# Shaping a nanobody against a DUF982 protein

The target is a DUF982 domain-containing protein from the Rhizobium/Agrobacterium group. Its binding site is mostly helical, with a hydrophobic patch flanked by polar and charged residues.

Target sequence: MEEKMHDRRITPSVPWRTPVYVRIGHGASEAINDAHEALHYLNVRWPTERGKKYTLACVTCANAVERRESAEVAREAFIAAAIEALILA

Starting nanobody: EVQLLESGGGEVQPGGSLRLSCAASGFTFSKSVMSWYRQAPGKQREWVSTITDDGGTGYAESVKGRFTISRDNAKNTLYLQMSSLRAEDTAVYYCAKPQFRGGIFLGGSYQYWGQGTLVTVKP

The two are predicted to dock like this:
């Protein structure tokens, strides 16, 4: 991928190999495709009950967005948090 | 205010072990998430491990199974037990305290950092 050559200032998140699907409430599930989307979801959409998996997902997703960790490690942490929160679809 | 001081670095043979310590002050250590990062020469600083205030742990894939993060809240000290060390583990290791505002992690650039301790794995 030539993102660096096309987007000289932007460092987009590496997409996950497979999306993670989550559902809050009664709607259709939502696809989360990378650590940046995951971090937004963790910060903005997450249920009020927040345990240790939530905290680890926040740290790992932020590090993946900043290219300090692999995207797939962040995906695993996000899945664990979604299971903890009972929102994994 | 927030102070983090790493120690325990040194030279070690491949396959060897080291235990790093980080003395912390200026905040309520027992209620804080704590992390280790490392930076090899010419590379970006990378996340190594995180431990939560209630003992949850996470590890980078490159160190999983070889490194163990722990904490001693009575001593305000964070530890990293490193074993099965490899040449690629050579780096300056940093203790970090993440910042949260209203429950939101502010990102890696806004963490408090120690001075670092050098680990060298020699051939």
């Amino acid at each position: 991928m030539e993102e660096k050559m096309h987007d000289r200032r932007i460092t987009p998140s590496v997409p996950w190999r497979t999306p993670v699907y989550v559902r809050i409430g009664h709607g259709a599930s939502e696809a989360i495709n990378d650590a940046h989307e995951a971090l937004h979801y963790l910060n903005v959409r997450w249920p009020t009950e927040r345990g240790k998996k939530y905290t680890l997902a926040c740290v790992t997703c932020a590090n993946a967005v900043e290219r300090r960790e692999s995207a797939e490690v962040a995906r695993e942490a996000f899945i664990a948090a979604a299971i903890e929160a009972l929102i994994l679809a | 205010e927030v102070q983090l001081l790493e120690s325990g670095g040194g030279e070690v043979q491949p396959g060897g072990s080291l235990r790093l310590s980080c003395a912390a002050s200026g905040f309520t250590f027992s209620k804080s998430v704590m992390s280790w990062y490392r930076q090899a020469p010419g590379k970006q600083r990378e996340w190594v491990s995180t431990i939560t205030d209630d003992g949850g742990t996470g590890y980078a894939e490159s160190v999983k199974g070889r490194f163990t993060i722990s904490r001693d809240n009575a001593k305000n000290t964070l530890y990293l037990q490193m074993s099965s060390l490899r040449a690629e583990d050579t780096a300056v290791y940093y203790c970090a305290k993440p910042q949260f505002r209203g429950g939101i992690f502010l990102g890696g650039s806004y963490q408090y950092w120690g001075q670092g301790t050098l680990v060298t794995v020699k051939p």

All structures and outcomes here are computed predictions, untested by experiment. Numbering is sequential along each chain, and residues belong to the nanobody unless marked as the target's. Each mutant is made from, and compared with, the best design so far, called the current lead.

## Mutant 1

Problem: What happens on changing Gly58 to Phe in CDR2 and Gly108 to Asn in CDR3?

Solution: Predicted binding is weaker. Gly58 only grazes target Leu56, while the Gly108 backbone hydrogen-bonds to target Glu66. The mutant cannot be placed reliably, so contacts cannot show which replacement is responsible.

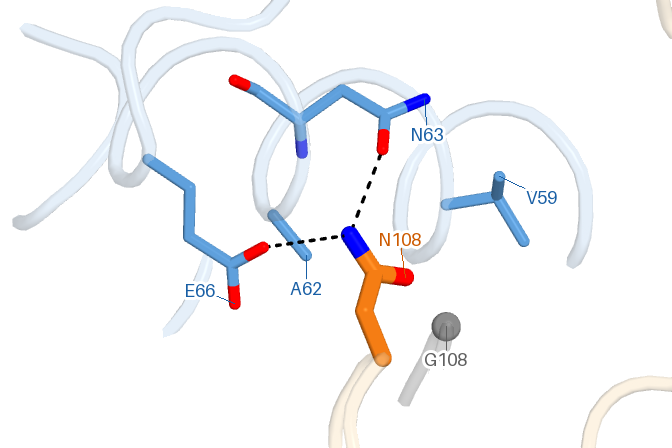
Gly108 to Asn near target Asn63 and Glu66, with the old residue gray, the new one orange and target residues blue. Only one of the repeated predictions is pictured each time, with dashes for its possible hydrogen bonds; the description keeps to bonds found in a majority of the models.

## Mutant 2

Problem: How does Gly108 to Asn fare alongside Tyr110 to Ser, also in CDR3?

Solution: Computed binding goes up, and this becomes the current lead. Asn108 hydrogen-bonds to target Asn63 and Glu66, as suits an amide that can both donate and accept. Position 110 makes no lasting contact either way. Phe100 gains packing against target Thr55, while Ile104 loses it against target Asn43. In hindsight, Phe58 is the likelier culprit in the previous mutant.

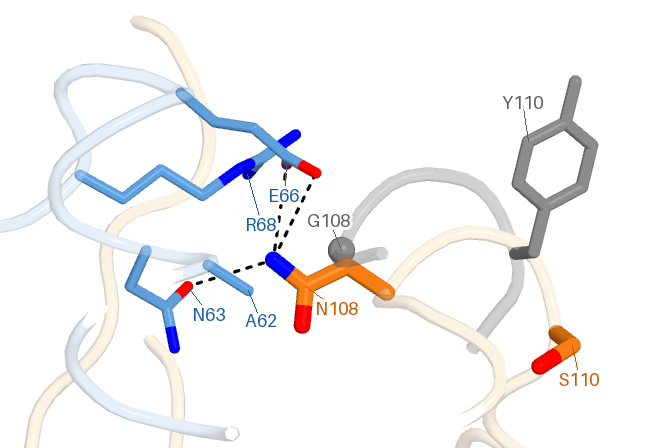
Gly108 to Asn and Tyr110 to Ser, with target Asn63, Glu66 and Arg68.

## Mutant 3

Problem: What follows from Ile104 to Tyr and Phe105 to Pro in CDR3?

Solution: Predicted binding is greatly reduced, with no dependable pose. In the current lead, Ile104 merely skims the target, but Phe105 rests on target Cys58 and Ala62. Proline removes that ring and restricts the backbone, a plausible cause, though Tyr104 may contribute.

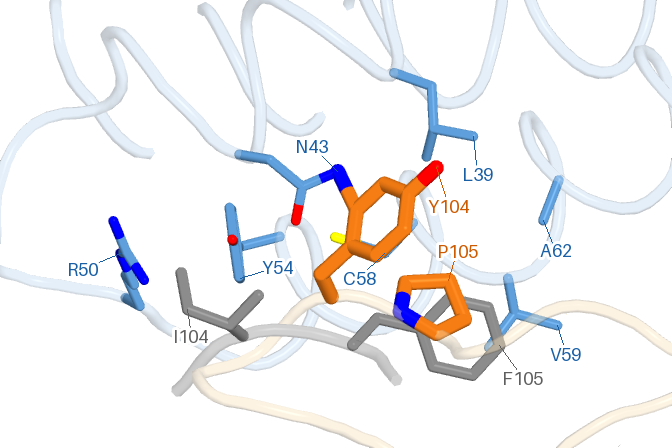
Ile104 to Tyr and Phe105 to Pro, with target Asn43, Tyr54, Cys58 and Ala62.

## Mutant 4

Problem: What does Asp54 to Lys, in CDR2, do alone?

Solution: Computed binding goes down sharply. Asp54 lies against target Lys52, and the mutant has no trustworthy placement. Reversing the charge probably turns attraction into repulsion.

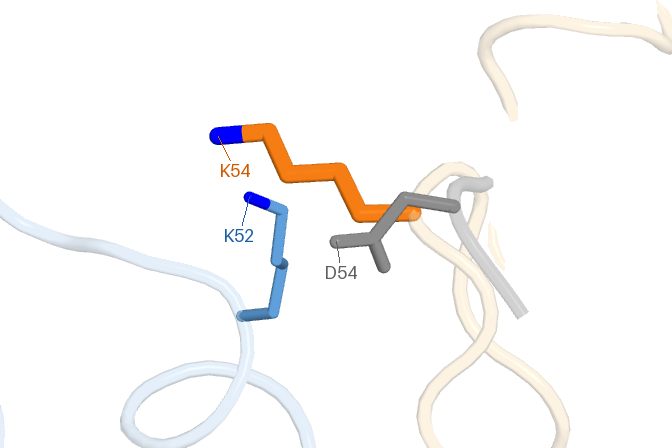
Asp54 to Lys beside target Lys52, laid onto the earlier design's pose.

## Mutant 5

Problem: How about Asp54 to Trp, with Phe100 to Met in CDR3?

Solution: Predicted binding is much weaker. The original residues meet target Lys52 and Thr55 respectively, and the new contacts are uncertain. Losing the negative charge, adding a bulky indole or removing the phenyl ring could each matter.

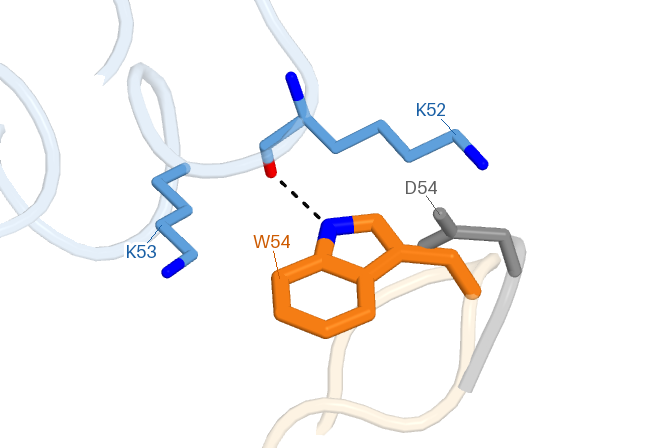
Asp54 to Trp, with target Lys52 and Lys53.

## Mutant 6

Problem: What comes of Phe100 to Leu and Ile104 to Ser?

Solution: The pair reduces predicted binding and leaves the pose unresolved. Phe100 sits against target Thr55, while Ile104 brushes target Asn43, Arg50 and Tyr54. Both replacements shrink the hydrophobic surface of CDR3, which may loosen its fit.

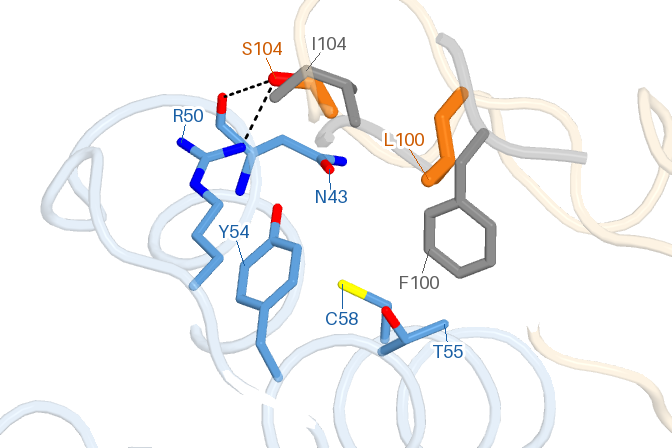
Phe100 to Leu and Ile104 to Ser, with target Asn43, Arg50, Tyr54 and Thr55.

## Mutant 7

Problem: What is the effect of Gly56 to Thr in CDR2 and Gln111 to Thr in CDR3?

Solution: Predicted binding is stronger, and both are kept. Gly56 scarcely reaches target Leu56, whereas Thr56 has a side chain to lay against target Lys52 and Lys53. Asp53 gains a salt bridge to target Lys52, and the Gly102 backbone a hydrogen bond to target Arg50, though Asn108 loses packing against target Glu66. Position 111 has no steady contact, so Thr56 seems the likelier contributor.

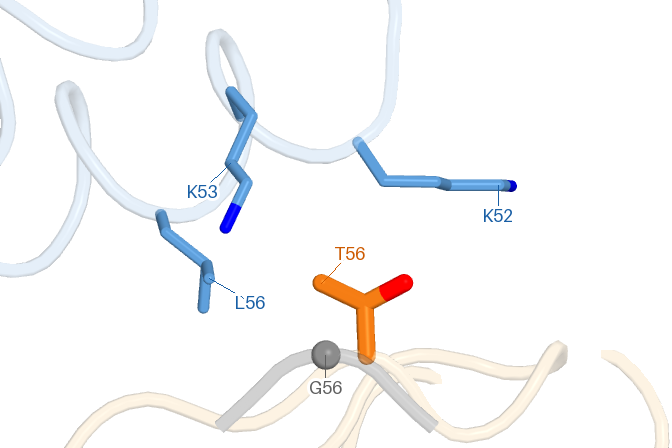
Gly56 to Thr, with target Lys52, Lys53 and Leu56.

## Mutant 8

Problem: How does the design respond to Thr56 to Trp and Thr57 to Leu in CDR2?

Solution: Computed binding falls steeply, and no convincing pose emerges. Thr56 fits against target Lys52 and Lys53, with Thr57 just touching target Leu56. The larger side chains may crowd this edge of the site.

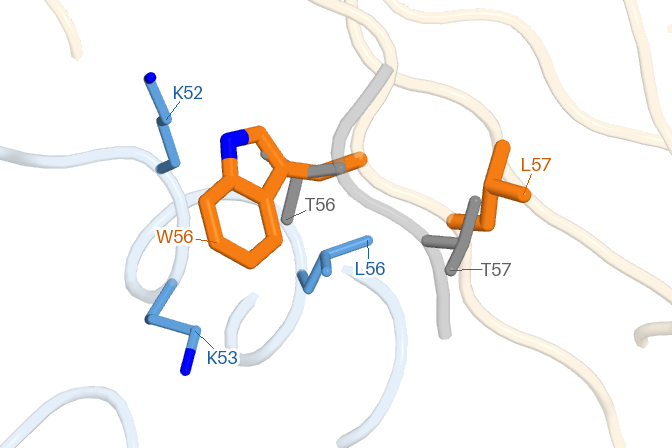
Thr56 to Trp and Thr57 to Leu, with target Lys52, Lys53 and Leu56.

## Mutant 9

Problem: What about Thr52 to Val in CDR2, together with Phe100 to Val?

Solution: Predicted binding is far weaker. Thr52 packs against target Lys52 and Leu56, but Val52, similar in shape and lacking the hydroxyl, only grazes that lysine. Val100 still meets target Thr55, and Gly103 and Ile104 even gain contacts, so the interface explains this large loss poorly.

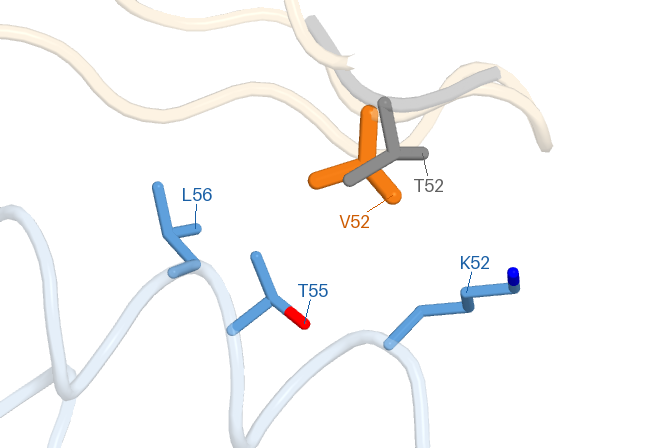
Thr52 to Val, with target Lys52, Thr55 and Leu56.

## Mutant 10

Problem: What does Pro98 to Leu do in CDR3?

Solution: Predicted binding is improved, and Leu98 joins the current lead. Proline makes no steady contact, whereas leucine reaches target Val59. This hydrophobic pairing, perhaps helped by a freer backbone, appears to outweigh lost packing of Trp47 against target Val59 and Thr52 against target Lys52.

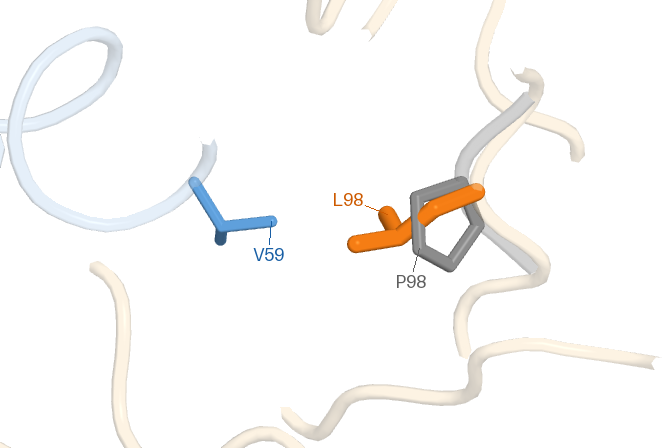
Pro98 to Leu beside target Val59.

## Mutant 11

Problem: How does Phe105 to Tyr compare?

Solution: Computed binding goes down. Either ring covers target Cys58, Val59 and Ala62, but Asn108 loses its hydrogen bond to target Glu66, and Thr52 its packing against target Leu56. The added hydroxyl may suit this nonpolar patch poorly and shift the fit.

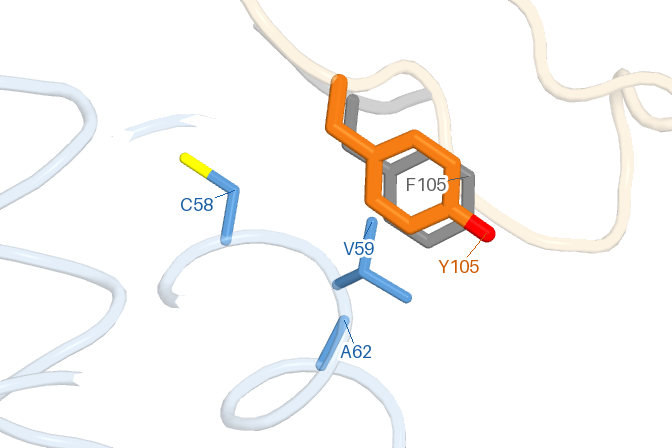
Phe105 to Tyr, with target Cys58, Val59 and Ala62.

## Mutant 12

Problem: What results from Asp54 to Glu and Phe100 to Pro?

Solution: Predicted binding is sharply reduced. Glu54 keeps the charge but hardly meets target Lys52, and Pro100 loses target Thr55. Framework residues Gln44 and Arg45 also lose contacts with target Arg68. Either the longer acid or the rigid proline could be unsettling the interface.

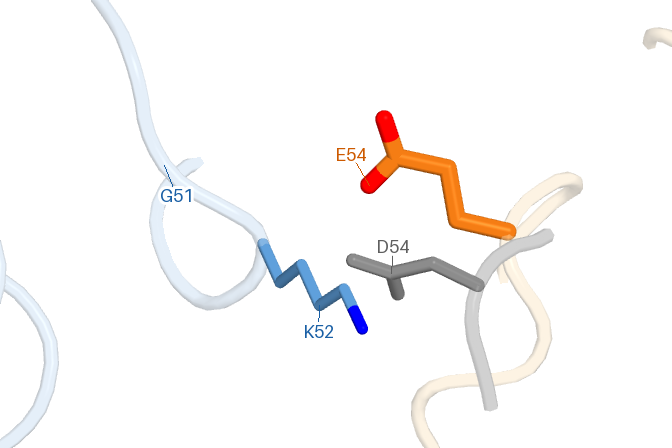
Asp54 to Glu, with target Gly51 and Lys52.

## Mutant 13

Problem: What happens with Thr50 to Val in CDR2?

Solution: Predicted binding is essentially unchanged, so Thr50 stays. Packing at this position moves from target Leu56 to target Val59, while Thr52 and Thr56 lose some contact. Trading one hydrophobic partner for another seems to bring no net benefit.

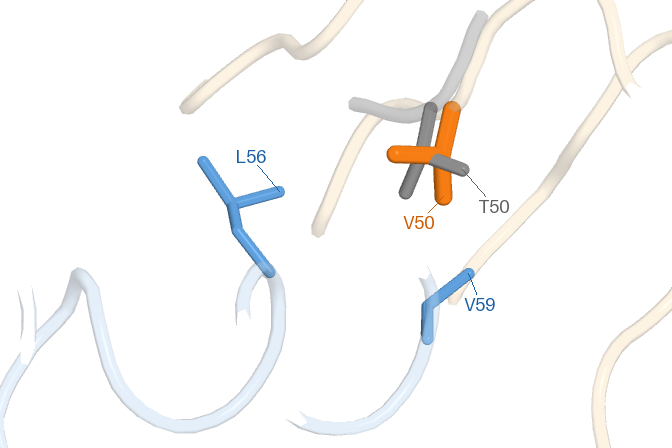
Thr50 to Val, with target Leu56 and Val59.

## Mutant 14

Problem: How do Thr52 to Tyr and Phe105 to Met fare?

Solution: Computed binding drops a long way, without a reliable pose. Thr52 nestles against target Thr55 and Leu56, where tyrosine may be too large. Flexible methionine may also cover target Cys58, Val59 and Ala62 less well than a flat ring does.

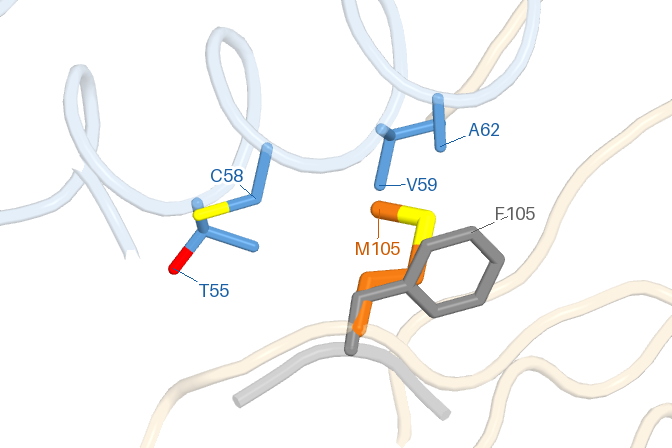
Phe105 to Met, laid onto the earlier design's pose, with target Cys58, Val59 and Ala62.

## Mutant 15

Problem: What follows from Thr56 to Val, with Arg101 to Ile in CDR3?

Solution: Predicted binding is stronger, and both carry forward. Like threonine in the current lead, Val56 lies against target Lys52 and Leu56, while position 101 makes no lasting contact. Trp47 gains target Val73, and Thr52 loses target Leu56. Valine may better match the leucine and the lysine's hydrocarbon stem, but an indirect effect of Ile101 is also possible.

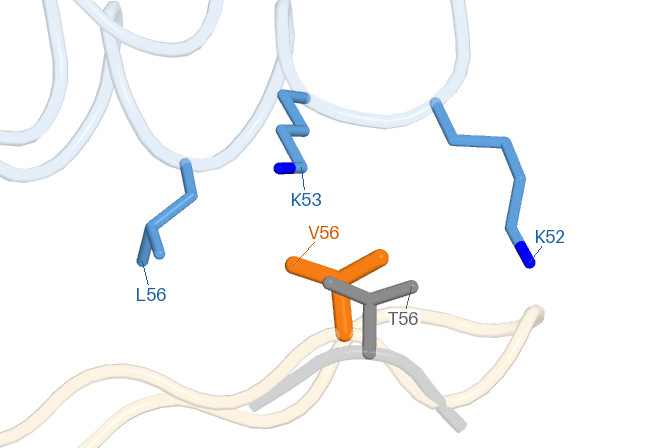
Thr56 to Val, with target Lys52, Lys53 and Leu56.

## Mutant 16

Problem: What comes of Lys31 to Ser in CDR1 and Asn108 to Pro?

Solution: Computed binding goes down. Neither residue at position 31 steadily touches the target. Pro108 rests against target Glu66 and Arg68 but lacks asparagine's hydrogen bonds to target Asn63 and Glu66, and Gly102 loses its bond to target Arg50. These polar losses are the probable cause.

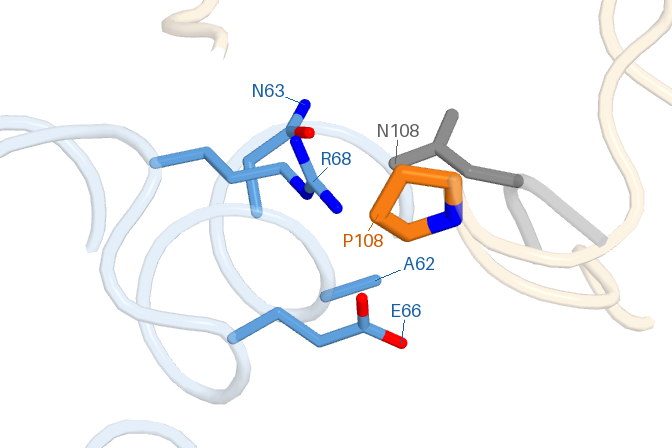
Asn108 to Pro, with target Asn63, Glu66 and Arg68.

## The resulting design

Mutant 15 is best overall, with far stronger predicted binding than the start. It carries Gly56 to Val, Pro98 to Leu, Arg101 to Ile, Gly108 to Asn, Tyr110 to Ser and Gln111 to Thr.

Final sequence: EVQLLESGGGEVQPGGSLRLSCAASGFTFSKSVMSWYRQAPGKQREWVSTITDDGVTGYAESVKGRFTISRDNAKNTLYLQMSSLRAEDTAVYYCAKLQFIGGIFLGNSSTYWGQGTLVTVKP

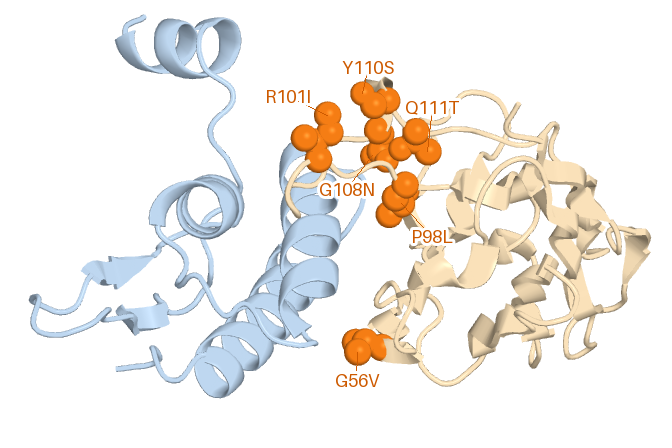
The final complex, with the target pale blue, the nanobody pale orange and side chains that differ from the start as orange spheres.

## What this target wants

The predictions favor hydrophobic cover along the target helix: Phe105 over target Cys58, Val59 and Ala62, Leu98 on target Val59, and Phe100 on target Thr55. Near target Lys52 and Leu56, they favor compact residues, namely Thr52, acidic Asp54 and Val56, while position 50 accepts threonine or valine.

At the other end, they favor an amide at 108 to hydrogen-bond with target Asn63 and Glu66. The framework contributes too, with Tyr37 bonding to target Asn63 and the Arg45 and Trp47 backbones to target Arg68.

The clearest replacements to avoid are lysine at 54 and tyrosine at 105. Large aromatics in CDR2 and proline at 100, 105 or 108 also accompany weaker predicted binding, although each appears only alongside another replacement.